Designing a nanobody against a Derxia DUF2726 protein

One arginine, on a strand of the DUF2726 domain-containing protein from Derxia, meets four side chains of the starting nanobody at once: a glutamate, a tyrosine, a phenylalanine and a histidine.

The target sequence: MKLLFLLAVVAIVYFWWKKNARAVVAVRPPMVKRPLDEAQRQLFARLQSALPSAMILAQPSIAQLVESDDASLAAAQLDFAVLGRDARPIGVAVLAPLDPRQETLLTDAGLRVARFKPGALPDDQQIRDAFGYL

The starting nanobody: QVQLQESGGGLVQAGGSLRLSCAASGTTADIDEMGWYRQAPGKEREFVATIFRKGNTQYADSVKGRFTISRDNAKNTVYLQMNSLKPEDTAVYYCAVFEHGEDPTIYWGQGTQVTVSS

In silico complex, binder last:
Amino acid sequence: MKLLFLLAVVAIVYFWWKKNARAVVAVRPPMVKRPLDEAQRQLFARLQSALPSAMILAQPSIAQLVESDDASLAAAQLDFAVLGRDARPIGVAVLAPLDPRQETLLTDAGLRVARFKPGALPDDQQIRDAFGYL
Amino acid sequence: QVQLQESGGGLVQAGGSLRLSCAASGTTADIDEMGWYRQAPGKEREFVATIFRKGNTQYADSVKGRFTISRDNAKNTVYLQMNSLKPEDTAVYYCAVFEHGEDPTIYWGQGTQVTVSS
Repeated sequence: MKLLFLLAVVAIVYFWWKKNARAVVAVRPPMVKRPLDEAQRQLFARLQSALPSAMILAQPSIAQLVESDDASLAAAQLDFAVLGRDARPIGVAVLAPLDPRQETLLTDAGLRVARFKPGALPDDQQIRDAFGYL
Repeated sequence: QVQLQESGGGLVQAGGSLRLSCAASGTTADIDEMGWYRQAPGKEREFVATIFRKGNTQYADSVKGRFTISRDNAKNTVYLQMNSLKPEDTAVYYCAVFEHGEDPTIYWGQGTQVTVSS
């Protein structure tokens, strides 16, 4: 009789302790993140330097730049968009090859597409040739 | 390599019209974008108009409604119809071909003078 009561109390305490042990979770404060990787940061700096009159939009989706009926195709994120002085999109700059359908969607909409390699980032003249004079 | 051959520049009175032409040769690939730029004395080269293979166009605000860009894809030729010309349109007009994609490149024509007198 008393042994069964003791075992029941131990089981209750054990399951209570196990339940409450999981409830004690350390709350972590939110932490800042770096949204651009090193290659993106370096390209952004070069775009700003070469195109002082342009607005550079970081990490836009294709859908922000182009109307399209293919939502999954347009959901892709680009590295940068280059906007003219009137905020009209001129083109996009990317560090990796685009899906050919994404590239076609952009060029059919009248946007320039420029791909640069992270290990061979463009100089000012290459950037001005791609996006300048606009 | 792309070679550009421009024509149609000249002297015209204010309010007059001119039509520029530029034929591109020396490539087997379709040209994605062709355009016109201009440079007045003492100024930087500036955008005028551009046209893509599918017919989408962009114009500088200063020429909207007065200039019309068009292209003949079979001839790889771009045209600029310039109407209601003003003295501030006086410049050397350059044809340009833009190669999109990897290592983008602009090829420039030699330029044609457009002079609009008062």

That arginine is target R112, and its binder partners are E33, Y37, F98 and H100. The binder's CDR3 loop follows the same strand, while CDR2 sits near target D108 and G110. Every structure and every change in binding here comes from prediction, not experiment. Each trial mutates the best binder so far, called the parent sequence, and is compared with it.

Trial 1. K54I and N56D change CDR2 residues that rest on target D108 and A109, and F98L replaces a CDR3 ring lying against target R112 and A130. Predicted binding is much weaker, and the parent sequence stays. The variant has no reliable placement. Losing a flat ring beside the arginine may matter, as may adding an acid near D108.

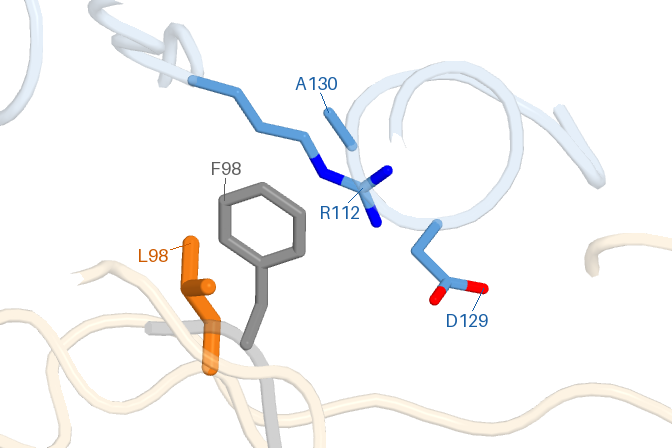
F98L overlaid on the parent's pose near target R112, D129 and A130, with the old side chain gray, the new one orange and target residues blue. Only one of the repeated predictions is pictured each time, with dashes for its possible hydrogen bonds; the discussion ignores those that don't recur across predictions.

Trial 2. K54A shortens the residue on target D108. In CDR3, H100T replaces a histidine touching target R112 and the V113 backbone, and P104F replaces a proline on target A114, F116 and A130. The modelled interface improves greatly, and all three mutations enter the parent sequence. Binder F104 keeps the proline's partners, adds target R112 and R115, and forms a backbone-to-backbone hydrogen bond with R115. Binder T100 hydrogen-bonds to target E103, and A54 still touches D108. Phenylalanine offers a broad surface and the backbone NH that proline lacks, a plausible source of the gain, though its share cannot be separated out.

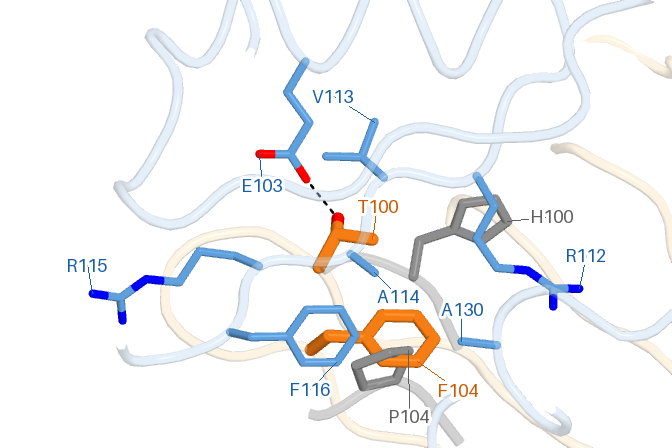
P104F and H100T beside target E103, A130 and the strand from R112 to F116.

Trial 3. D32N neutralizes a CDR1 acid close to target E103, while N56H and F98W enlarge residues touching target G110 and R112. Predicted binding is weaker, so none is kept. Binder N32 reaches target T107, H56 hydrogen-bonds to the target D108 backbone, and W98 touches both R112 and A130. These additions do not explain the decline. Binder E33 does stop packing against R112, so the larger ring may disturb the arginine's surroundings.

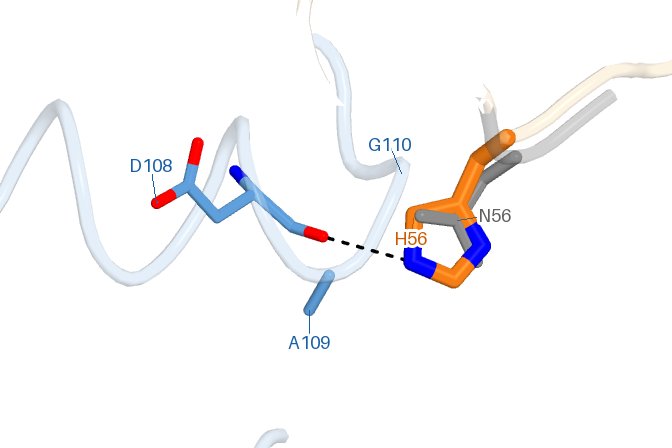
N56H beside target D108, A109 and G110.

Trial 4. Q58M alters a CDR2 residue that grazes target G110 and Y133. G101W replaces a CDR3 glycine whose backbone bonds to target E103, and F104L removes the ring on the target strand. By the model, this variant is far less likely to bind, and it is dropped. Its position on the target is uncertain. Tryptophan may not fit the glycine's place in the loop, and leucine probably covers less of the strand.

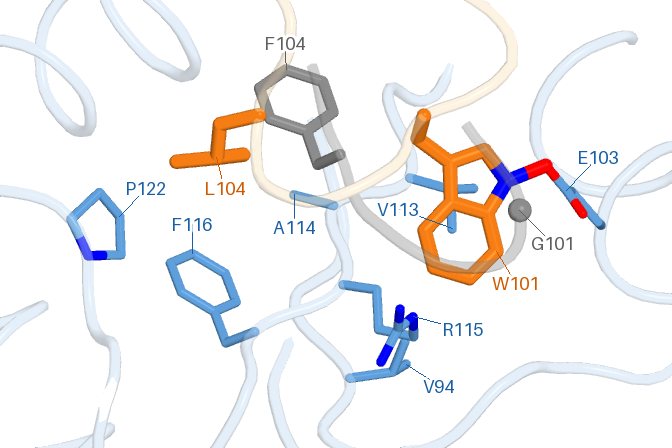
F104L and G101W with target E103, V113, A114, R115 and F116.

Trial 5. F52Y, N56S and Q58A all fall in CDR2. Binder F52 lies across target T107, G110, L111 and R112, while N56 touches G110 and Q58 skims G110 and Y133. The set is expected to hurt badly and is not carried forward. No dependable complex emerges to show why. One possibility is that the phenylalanine's niche has no room or partner for an added hydroxyl.

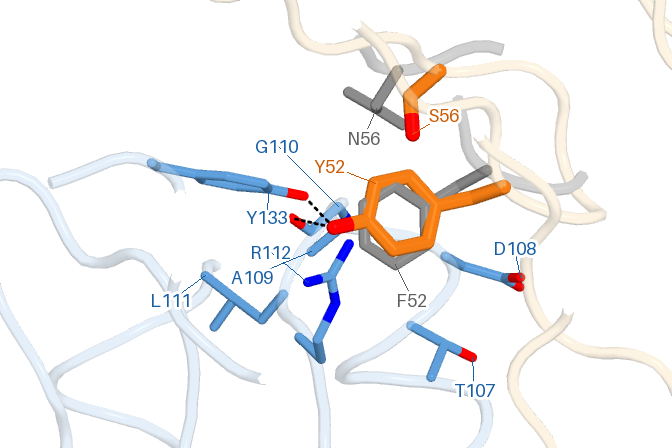
F52Y and N56S with target T107 through R112 and Y133.

Trial 6. A54R places a positive charge by target D108, Q58M changes the light contact with target G110 and Y133, and F104I swaps the ring on the strand for a branched chain. The modelled interface deteriorates sharply, leaving the parent sequence in place. Binder R54 gains a salt bridge to D108, and M58 rests on target I90 and Y133. However, I104 keeps the backbone bond while losing its packing on target R112, A114 and R115, and binder D103 loses its salt bridge to R115. The losses along the strand seem to outweigh the gains in CDR2.

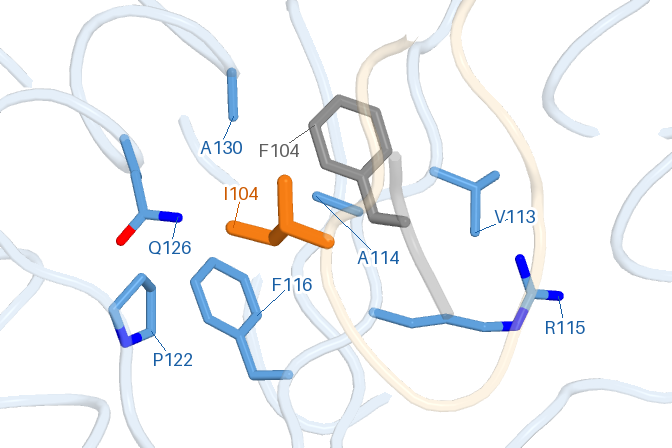
F104I among target A114, R115, F116, P122 and A130.

Trial 7. D32P removes the acid near target E103. In CDR3, E102D shortens a residue that touches target P97 and bonds through its backbone to R115, and D103V replaces an acid paired with target R115 and K117. Predicted binding is stronger, and this becomes the parent sequence. Binder D102 takes over the salt bridge to R115, V103 lies against K117, and P32 makes no lasting contact. Relieving repulsion near E103 while keeping an acid on R115 may account for the gain.

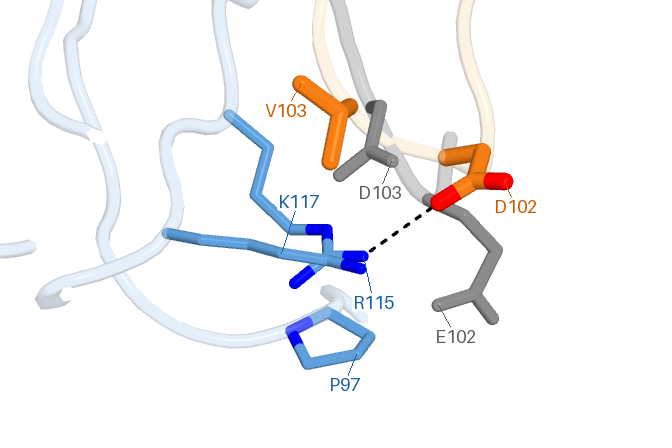
D103V and E102D near target P97, R115 and K117.

Trial 8. R53Y replaces a CDR2 arginine paired with target D108, while F98H and I106Y change CDR3 residues resting on target R112 and D129. The variant is much less likely to bind, by the model, and is set aside. Neither tyrosine holds a contact, and H98 only brushes target V113. Binder F104 also loses R112 and its backbone bond to R115, which suggests that the damage spreads along the loop.

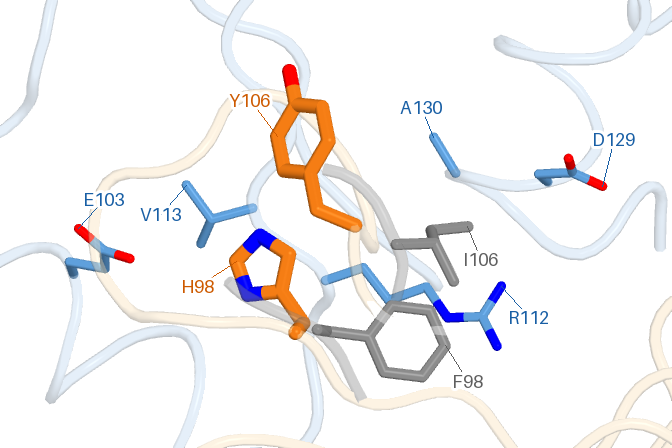
I106Y and F98H with target R112, V113, D129 and A130.

Trial 9. F52I, F98H and F104V replace three phenylalanines that all touch target R112. Predicted binding is far weaker, and the parent sequence is retained. The model cannot place this binder with confidence. Arginine's flat, charged end often sits well against phenyl rings, so removing all three probably strips away much of its cover.

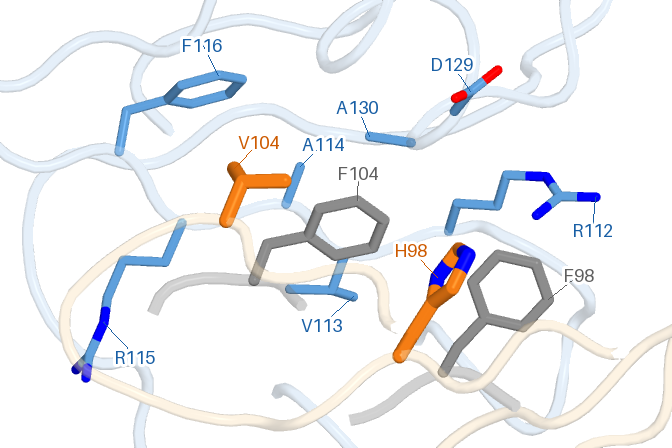
F104V and F98H with target R112 through F116, D129 and A130.

Trial 10. A54R and N56Y enlarge the residues on target D108 and G110, and F98D puts an acid where a ring meets target R112. These mutations are expected to hurt greatly and are discarded. Although two of them offer complementary charges, no trustworthy arrangement results. A short aspartate may fail to reach the arginine while giving up the ring's packing.

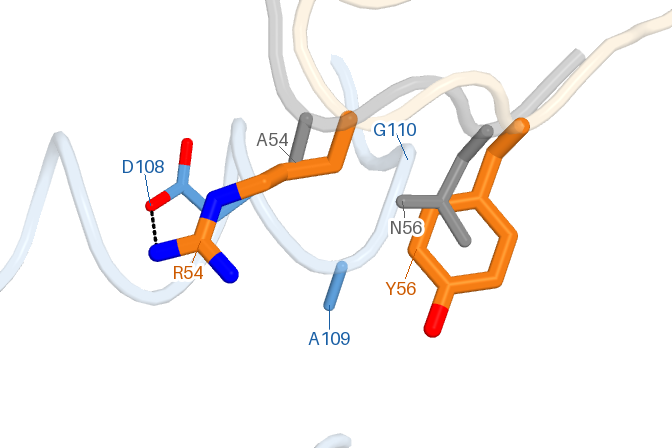
N56Y and A54R next to target D108, A109 and G110.

Trial 11. A54R, again beside target D108, comes with Q58Y at the contact with target Y133 and F98E at the contact with R112. Predicted binding weakens greatly, so the parent sequence stands. There is no settled complex to inspect. The longer acid does not rescue this combination, hinting that position 98 supplies shape that charge cannot replace.

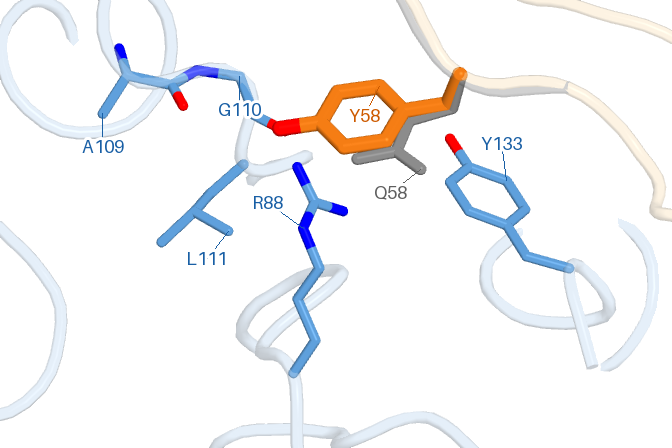
Q58Y overlaid on the parent's pose near target R88, G110 and Y133.

Trial 12. T50Y enlarges a CDR2 residue just within reach of target R112, F98G deletes a side chain lying on that arginine, and I106F alters the contact with target D129. By the model, binding becomes far less likely, and nothing is kept. The binder finds no convincing position. Glycine may leave a gap and loosen CDR3 in ways that rings added elsewhere cannot repair.

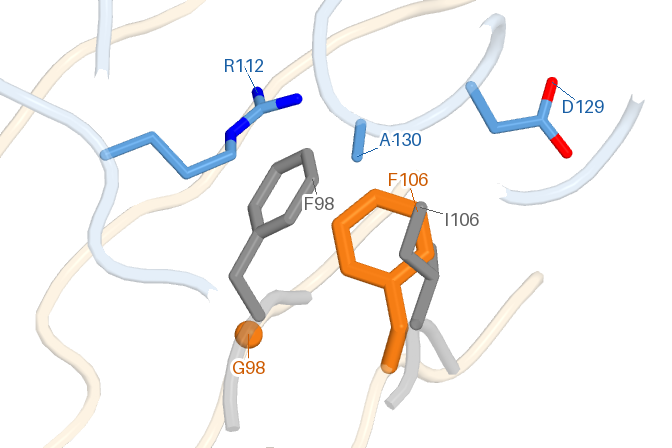
I106F and F98G overlaid on the parent's pose near target R112, D129 and A130.

Trial 13. E33D shortens the CDR1 acid paired with target R112, R53E reverses the charge paired with target D108, and G101I replaces the glycine bonded to target E103. The modelled interface deteriorates severely, and the variant is dropped. Binder D33 hardly reaches R112, E53 faces a like charge, and I101 has no stable contact. Binder Y37 also loses its hydrogen bond to R112. The salt bridges appear to depend on both reach and sign.

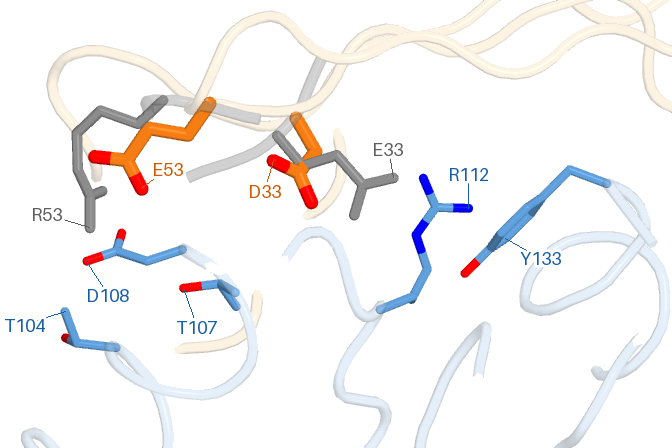
R53E and E33D with target T107, D108, R112 and Y133.

Trial 14. F52T removes the ring spanning target T107 and G110 through R112, V103K changes the valine on target K117, and F104I replaces the ring on the strand. The combination is expected to hurt severely and goes no further. Its contacts cannot be assigned reliably. Two lost rings and a lysine facing another lysine are all plausible causes.

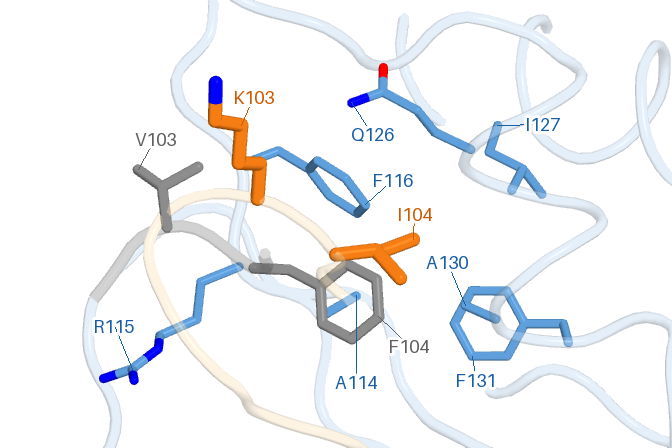
F104I and V103K near target A114, R115, F116 and A130.

Trial 15. G101A, D102T and I106T alter CDR3 residues that contact target E103, R115 and D129, respectively. Predicted binding is much weaker, and the parent sequence is unchanged. Binder A101 and T106 hold no steady contacts, T102 trades the salt bridge for a backbone hydrogen bond, and F104 slips off target F116. Several modest losses probably add up.

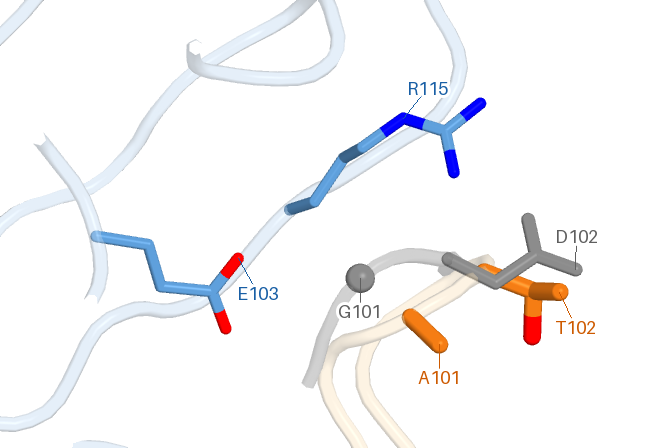
D102T and G101A beside target E103 and R115.

Trial 16. F52Y and F98W enlarge two rings touching target R112, and I106P puts proline at the contact with target D129. The model makes this variant far less likely to bind, and it is not adopted. With no credible complex, the cause stays open. The rings may need a particular size, or proline may distort the end of CDR3.

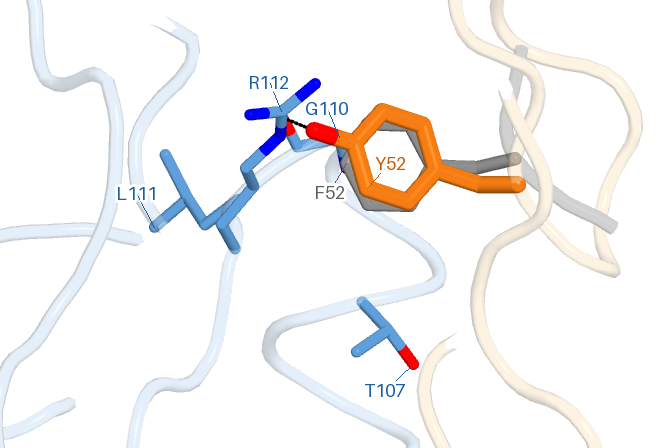
F52Y among target T107, G110, L111 and R112.

The best design overall comes from trial 7. It carries D32P, K54A, H100T, E102D, D103V and P104F, and its predicted binding is much stronger than that of the starting nanobody, with a confidently modelled interface.

The final sequence: QVQLQESGGGLVQAGGSLRLSCAASGTTADIPEMGWYRQAPGKEREFVATIFRAGNTQYADSVKGRFTISRDNAKNTVYLQMNSLKPEDTAVYYCAVFETGDVFTIYWGQGTQVTVSS

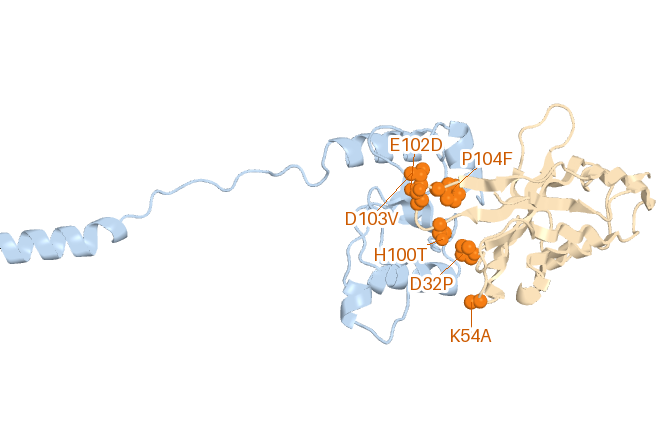
The whole final complex, with the target pale blue, the binder pale orange and the side chains that differ from the start as orange spheres.

The predictions favor a binder that surrounds target R112 with phenylalanines at 52, 98 and 104, a glutamate at 33 and a hydrogen-bonding tyrosine at 37. Binder F104 also covers the target strand and bonds to its backbone. Around this core, they favor matched charges: binder R53 with target D108, binder D102 with target R115, and framework E44, R45 and D61 with target R128, D129 and R85. The preferred binder has a small residue at 54, threonine and glycine at 100 and 101 facing target E103, no acid at 32, and branched hydrophobic side chains at 103 and 106.

Because the mutations come in groups, the advice for any one position is an inference. Still, every combination that replaces one of the three phenylalanines weakens predicted binding, even when the substitute is another aromatic residue. The predictions also argue against shortening binder E33, adding a side chain at binder G101, bringing like charges together, or trading packing on the target strand for extra contacts at the rim.